The target is an RNA-binding protein from Bacillota.

Target sequence: MVGMLAAAKAGHDKDTLYIIIEETDEYVWLTDGKYRPVAKPKKKNKKHIQIWKKENEALKELRQKLEAKESVRDEEIKRTIKLIKSSQVEE

Starting nanobody, numbered sequentially along its chain: QLQLVESGGGLVQAGGSMRLSCAASGTSRYIPNGWHRQAPGKQRELVAKILDGETDYDDSVKGRFTISRDNTKNTVYLQMNSLKVEDTAVYYCAARGTGPYYGYYWGQGTQVTVSS

This is the structural model for those sequences.
Amino acid sequence: MVGMLAAAKAGHDKDTLYIIIEETDEYVWLTDGKYRPVAKPKKKNKKHIQIWKKENEALKELRQKLEAKESVRDEEIKRTIKLIKSSQVEE
Amino acid sequence: QLQLVESGGGLVQAGGSMRLSCAASGTSRYIPNGWHRQAPGKQRELVAKILDGETDYDDSVKGRFTISRDNTKNTVYLQMNSLKVEDTAVYYCAARGTGPYYGYYWGQGTQVTVSS
């Protein structure tokens, strides 16, 4: 699931978009590069997120870096999410 | 300037125990959080990781290995019990960054050899 786009299913951050940067059997660690930077990701149970299948070039590049265990920056995360939220850019 | 300092490897007989340690020296720009291993002719594989108290183990080591972390020493440990010849490998400490970068940082590796 690392490198996938996810939304929170419930709570005060319901429908907030994140990138998954780490996972265990039951949990994922989420970042938006802004309120939850890569240094302080949000831990959530997998049952409380929904995977989004949206793709754009920025997300594919980011995922490749995460899968290759390369370093990623808050600015890359933030830009990727912004582009996905903008329907004019990502499709 | 930051180094991951691994210790505790060596030679042990099958059925024995061994404890590996990995500390981040210098400033705390890195947080050791896992162990990987590489046997001859194989790819490096995850052994155990610990993230915010959540642990994850490779199936081949479950029930035999325990990962733990001492936050005050910025150190991760791997307690290896009931060692098998198949556990023979170079063991690498893995760490994550604390700055604006997320990524993996590796120790130099320590040899663990299990003899029958």

All structures and binding effects described here are computed predictions, and none has been measured.

## Mutant 1: Lys49→Asn + Thr55→Arg + Asp56→Arg

These edits lie in the binder's CDR2 loop, whose original contacts are unknown because the starting design cannot be placed reliably on the target. The calculation strongly favors the mutant, which becomes the parent sequence, the baseline for further edits.

Asn49 hydrogen-bonds to the backbone of target Glu23, and Arg55 pairs backbone to backbone with target Asp25. Arg56 lies along target Glu23, Thr24 and Asp25, forming a salt bridge with Glu23. Replacing an acid with a base probably suits this acidic stretch, though no edit can be credited individually.

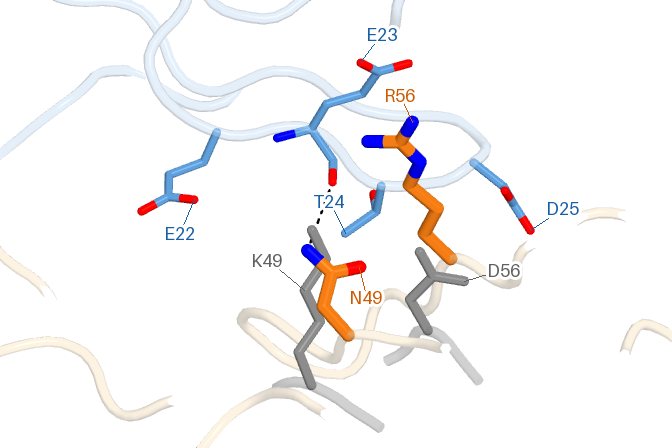
Asp56→Arg and Lys49→Asn beside target Glu22 through Asp25, with old side chains gray, new ones orange and target residues blue. Only one of the repeated predictions is pictured each time, with dashes for its possible hydrogen bonds; the discussion ignores those that don't recur across predictions.

## Mutant 2: Glu54→Ser

In CDR2, Glu54 rests against target Thr24, Tyr27, Trp29 and Lys43, forming a salt bridge with the lysine but sitting close to target Glu26. Serine is favored by the calculation and joins the parent sequence.

Ser54 still touches Thr24 and Tyr27 and adds a hydrogen bond to Thr24. Binder Asp52 takes over the Lys43 salt bridge while leaving Trp29. A small polar residue may fit better here and relieve repulsion from Glu26.

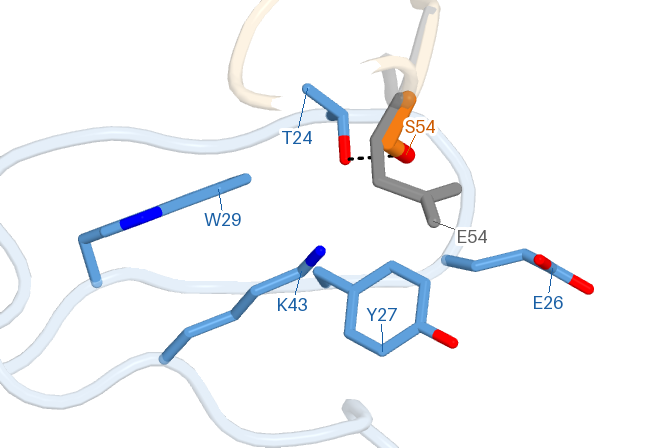
Glu54→Ser among target Thr24, Glu26, Tyr27, Trp29 and Lys43.

## Mutant 3: Tyr101→His

Tyr101, in the binder's CDR3 loop, leans on target Arg73. Histidine is strongly disfavored by the calculation, so tyrosine stays.

His101 makes no lasting contact. Binder Arg96 and Tyr102 also lose their hydrogen bonds to the backbones of target Val38 and Leu66, respectively. Other contacts appear, but the loop seems to settle into a less useful arrangement.

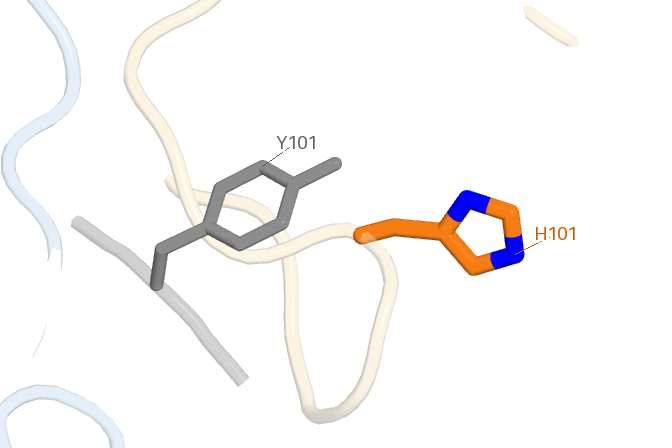
Tyr101→His with the old binder laid onto the new pose and no target residue near enough to draw.

## Mutant 4: Asp52→Leu

Asp52 in CDR2 currently supplies the salt bridge to target Lys43. The calculation heavily disfavors leucine, and the edit is dropped.

The mutant has no reliable placement, so its contacts cannot be read. A plausible cause is that leucine offers neither charge nor hydrogen bonding to this part of the target.

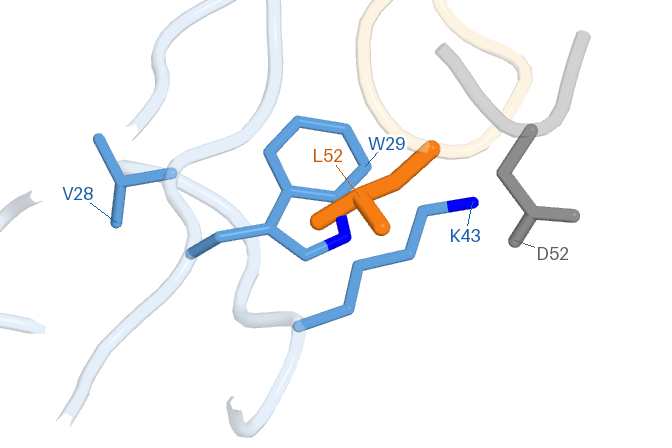
Asp52→Leu laid onto the parent's pose, near target Val28, Trp29 and Lys43.

## Mutant 5: Ser54→Leu

Binder Ser54 hydrogen-bonds to target Thr24 and touches target Tyr27. Leucine is disfavored by a wide margin, leaving the parent sequence unchanged.

No dependable binding arrangement emerges. Leucine lacks the hydroxyl and adds bulk, which fits the idea that this site prefers something small and polar.

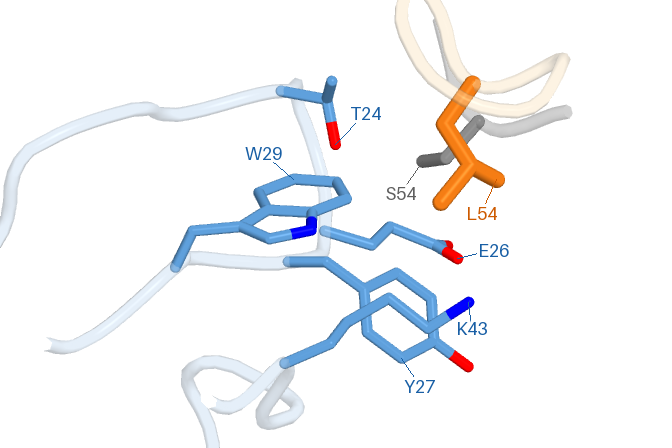
Ser54→Leu with target Thr24, Glu26, Tyr27, Trp29 and Lys43.

## Mutant 6: Asn49→Tyr

Binder Asn49 makes a hydrogen bond to the backbone of target Glu23. The calculation strongly disfavors tyrosine, and asparagine is retained.

Tyr49 keeps that bond, but binder Leu51 slips off target Thr24, binder Arg56 off target Asp25, and binder Arg96 off target Val38. The larger ring may preserve its own contact by displacing its neighbors.

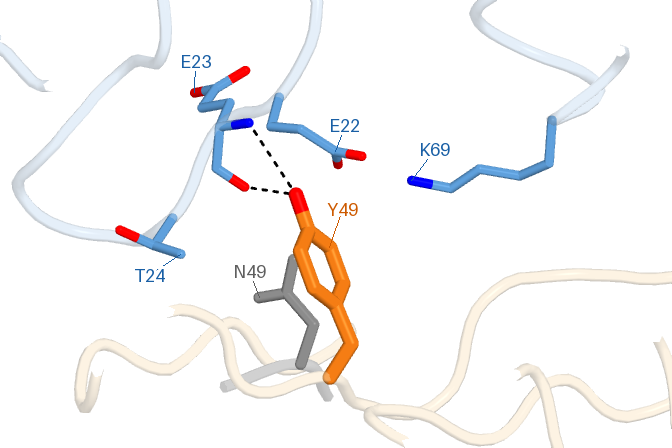
Asn49→Tyr near target Glu22, Glu23, Thr24 and Lys69.

## Mutant 7: Gly97→Tyr

Gly97 sits in CDR3 without a persistent target contact. Tyrosine is favored by the calculation and is carried forward in the parent sequence.

Tyr97 has no persistent contact either, so the contacts do not explain the gain. Replacing a flexible glycine might steady the loop, but that is conjecture.

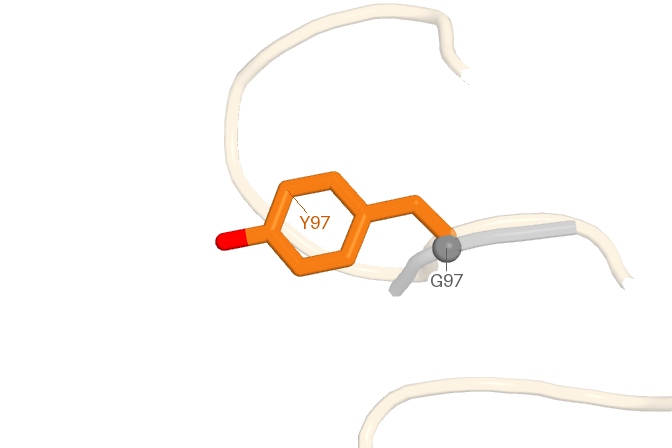
Gly97→Tyr, with no target residue close enough to show.

## Mutant 8: Asn49→Gln + Tyr57→His + Arg96→Asn

Binder Asn49 bonds to the backbone of target Glu23, and Tyr57 in CDR2 grazes target Asp25. Arg96 in CDR3 forms a salt bridge with target Glu22 and a hydrogen bond to the backbone of target Val38. The combination is strongly disfavored and set aside.

Gln49 bonds to Glu22 instead, His57 remains peripheral, and Asn96 loses hold of the target. Binder Tyr102 shifts toward Glu22, away from target Leu66 and Lys69. The missing salt bridge is a likely contributor, although this mutant does not isolate it.

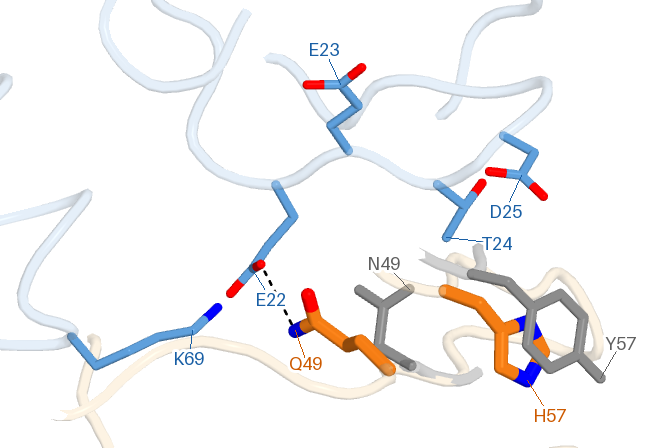
Asn49→Gln and Tyr57→His with target Glu22 through Asp25 and Lys69.

## Mutant 9: Arg56→Lys

Binder Arg56 stretches across target Glu23, Thr24 and Asp25, pairing its charge with Glu23. The calculation is about indifferent to lysine, so the parent sequence keeps arginine.

Lys56 reproduces both the packing and the salt bridge, though it approaches the like charge of target Lys46. Either long, positive side chain appears to serve.

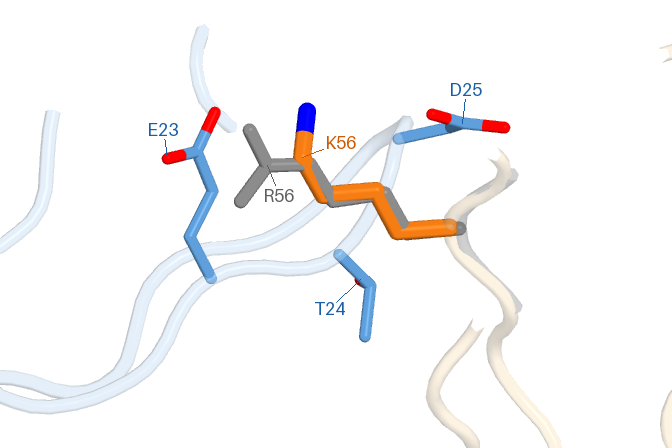
Arg56→Lys alongside target Glu23, Thr24 and Asp25.

## Mutant 10: Asp52→Trp

In the current parent's model, binder Asp52 rests on target Trp29, without its earlier salt bridge. Tryptophan is sharply disfavored by the calculation and is not kept.

Trp52 still touches Trp29, while binder Ser54 loses contact with target Tyr27. Together with the leucine result, this suggests that larger hydrophobic residues fit poorly at position 52.

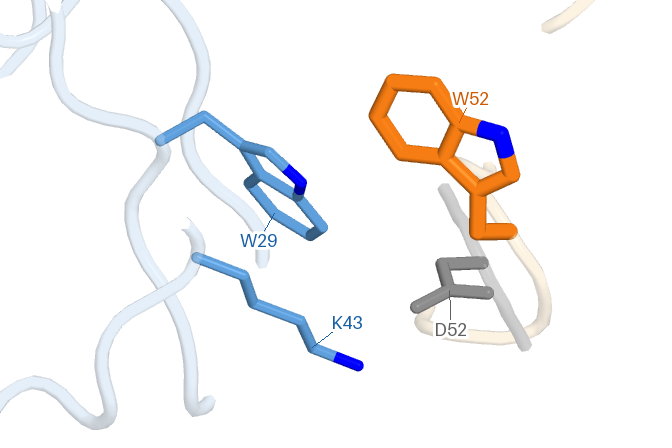
Asp52→Trp next to target Trp29 and Lys43.

## Mutant 11: Arg55→Thr + Arg56→Asp + Arg96→Tyr

Binder Arg55 pairs with the backbone of target Asp25, while binder Arg56 and Arg96 form salt bridges with target Glu23 and Glu22. The calculation strongly disfavors these replacements, and the arginines remain.

Like the starting design, whose residues it restores at 55 and 56, this mutant cannot be positioned with confidence. Removing positive charges and adding an acid probably spoils the match to the acidic surface.

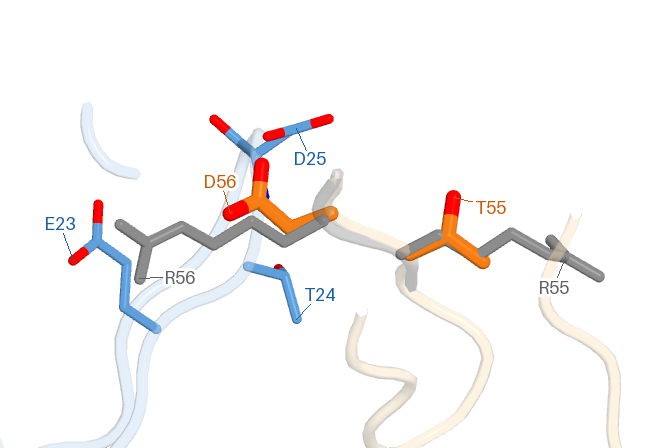
Arg56→Asp and Arg55→Thr laid onto the parent's pose, beside target Glu23, Thr24 and Asp25.

## Mutant 12: Arg96→Lys

Binder Arg96 reaches both the charge of target Glu22 and the backbone of target Val38. Lysine is neither clearly favored nor disfavored, and the parent sequence stands.

Lys96 keeps the salt bridge and lies against Glu22 but gives up the Val38 bond. The charge therefore seems to matter more than that hydrogen bond.

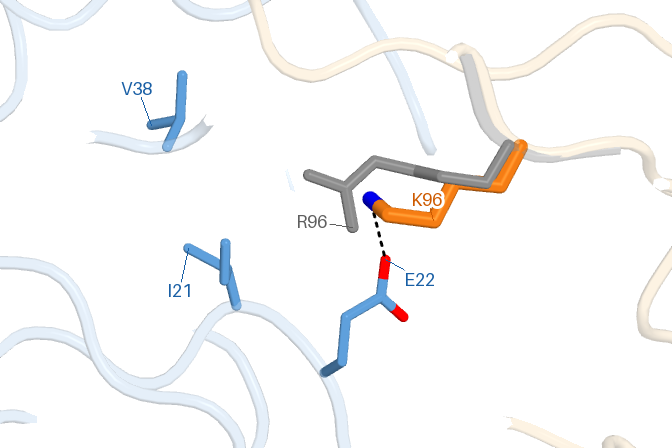
Arg96→Lys with target Ile21, Glu22 and Val38.

## Mutant 13: Leu51→Ile + Arg96→Tyr + Tyr101→Gly

Leu51 in CDR2 nestles against target Glu22, Thr24 and Trp29. Binder Arg96 engages target Glu22 and Val38, and binder Tyr101 now touches target Ser71 and Arg73. This set is heavily disfavored by the calculation and discarded.

Ile51 keeps the same partners, Tyr96 finds no stable partner, and Gly101 only skims target Val38 and Val72. The lost contacts point toward the CDR3 edits, but their effects cannot be separated.

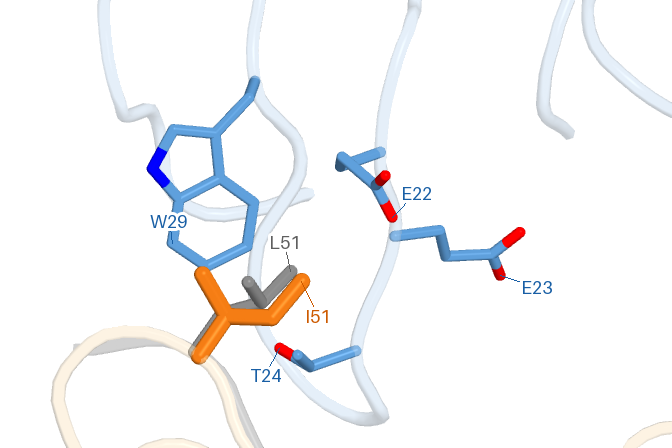
Leu51→Ile against target Glu22, Glu23, Thr24 and Trp29.

## Mutant 14: Asn49→Arg + Arg96→Leu + Pro100→Val

Binder Asn49 bonds to target Glu23, and binder Arg96 to target Glu22 and Val38. Pro100 in CDR3 brushes target Val38, Ala39 and Asp74. The calculation disfavors the mutant by a large margin, so none of its edits is kept.

Leu96 disengages, and Val100 makes a backbone hydrogen bond to target Arg73. Arg49 takes up a salt bridge with Glu22 but sits near the positive target Lys69. Supplying the charge from position 49 may be a poor substitute for supplying it from 96.

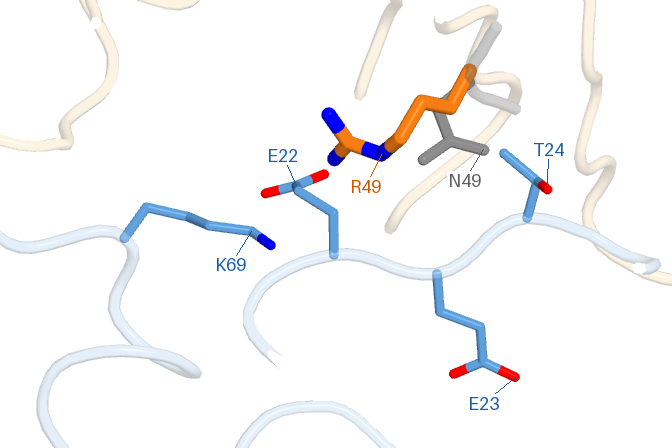
Asn49→Arg near target Glu22, Glu23, Thr24 and Lys69.

## Mutant 15: Tyr101→Asn

Binder Tyr101 lies against target Ser71 and Arg73. Asparagine comes out about level in the calculation, and tyrosine stays.

Asn101 makes only glancing contacts with target Val38, Ser71, Val72 and Arg73, so the aromatic ring appears dispensable. Lost ring packing alone therefore cannot explain why histidine fared so poorly in an earlier parent sequence.

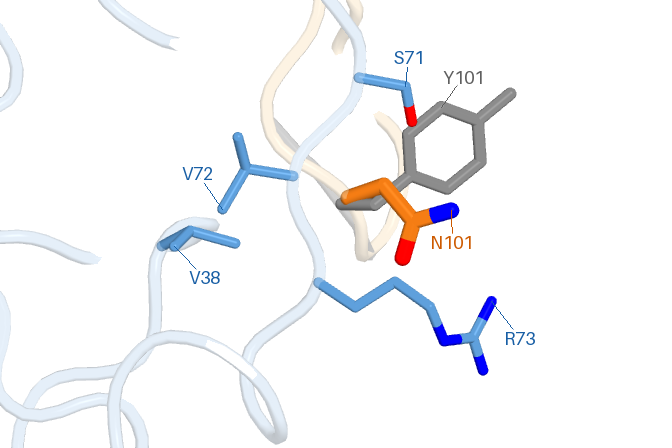
Tyr101→Asn with target Val38, Ser71, Val72 and Arg73.

## Mutant 16: Asn49→Lys + Ser54→Asp + Arg55→Ile

Binder Asn49, Ser54 and Arg55 hydrogen-bond to target Glu23, Thr24 and Asp25, respectively. Together the edits are strongly disfavored by the calculation and go no further.

Lys49 and Ile55 preserve the bonds to the target backbone, and new salt bridges join Lys49 to target Glu22 and Asp54 to target Lys43. However, the Thr24 hydrogen bond disappears, and binder Lys49 and Arg56 lie near target Lys69 and Lys46. These costs may outweigh the added salt bridges.

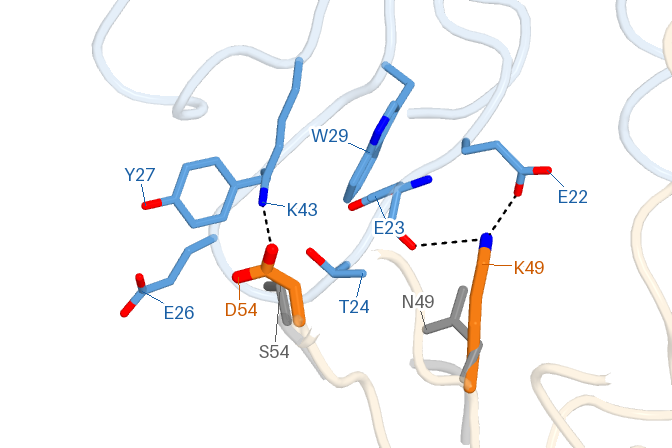
Ser54→Asp and Asn49→Lys amid target residues including Glu22, Glu23, Thr24, Tyr27 and Lys43.

## Mutant 17: Tyr102→Arg

Tyr102 in CDR3 sits among target Ile21, Val38, Leu66, Lys69 and Val72, sharing a backbone hydrogen bond with Val72. The calculation strongly disfavors arginine, and the parent sequence is retained.

Arg102 keeps the backbone bond but abandons the packing. It engages target Glu22 and the Val38 backbone, both of which binder Arg96 loses. The edit seems to sacrifice a largely hydrophobic contact for interactions the binder already had.

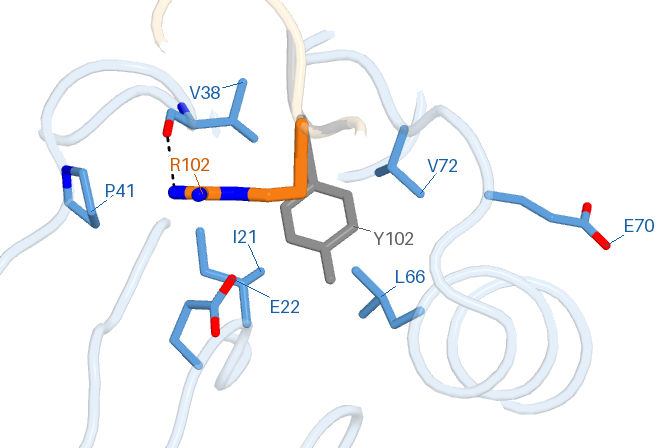
Tyr102→Arg with target residues including Ile21, Glu22, Val38, Leu66 and Val72.

## Mutant 18: Arg96→Ile

Binder Arg96 links target Glu22 and the backbone of target Val38. Isoleucine is heavily disfavored by the calculation and is not adopted.

Ile96 touches Glu22 without balancing its charge. Binder Tyr102 bonds to Glu22 and leaves target Leu66 and Lys69, as in the mutants carrying Asn96 or Leu96. Since lysine is tolerated, this single edit supports a need for positive charge at 96, perhaps partly to keep Tyr102 seated.

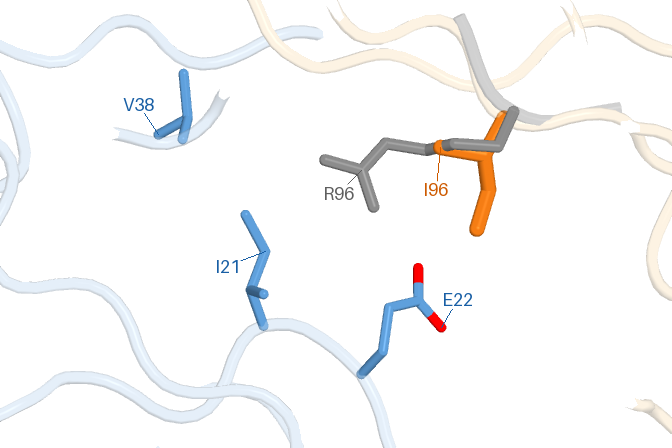
Arg96→Ile beside target Ile21, Glu22 and Val38.

## Mutant 19: Tyr102→Glu

Binder Tyr102 covers the patch formed by target Ile21, Val38, Leu66, Lys69 and Val72. The calculation sharply disfavors glutamate, so tyrosine remains.

Glu102 retains the backbone bond and some packing, but it no longer reaches Leu66 or Lys69 and brings negative charge close to target Glu22. With both charged replacements disfavored, this patch probably prefers a large, uncharged side chain.

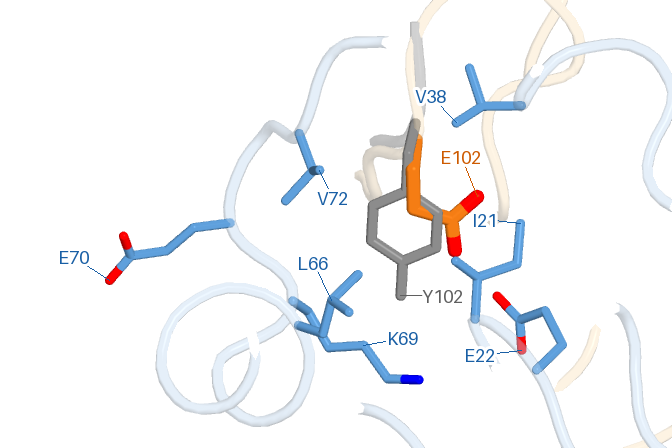
Tyr102→Glu with target residues including Ile21, Glu22, Val38, Leu66, Lys69 and Val72.

## The final design and what the target prefers

The best design overall is mutant 7, carrying Lys49→Asn + Glu54→Ser + Thr55→Arg + Asp56→Arg + Gly97→Tyr. The calculation strongly favors it over the start and predicts its interface with confidence.

Final sequence: QLQLVESGGGLVQAGGSMRLSCAASGTSRYIPNGWHRQAPGKQRELVANILDGSRRYDDSVKGRFTISRDNTKNTVYLQMNSLKVEDTAVYYCAARYTGPYYGYYWGQGTQVTVSS

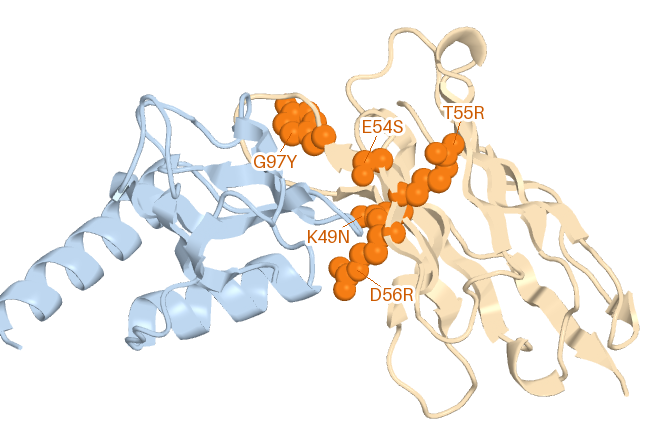
The whole final complex, with the target pale blue, the binder pale orange and side chains that differ from the start as orange spheres.

The predictions favor a binder that meets the target's acidic stretch with well-placed positive charge: arginine or lysine at binder position 56 for target Glu23, and at 96 for target Glu22. They also favor binder Tyr102 on the hydrophobic patch around target Ile21, Val38, Leu66 and Val72.

In CDR2, the preference is for compact polar residues: Asn49, Asp52 and Ser54. Binder position 55 contributes through its backbone, while binder Leu51, Tyr104 and Trp106 add packing whose importance is not tested separately. In CDR3, tyrosine is favored over glycine at 97, and position 101 accepts tyrosine or asparagine.

The predictions argue against bulky residues at binder positions 49, 52 and 54, loss of the positive charge at 96, histidine at 101, and a charge of either sign at 102. They give little reason to add a salt bridge that displaces existing packing or brings like charges together.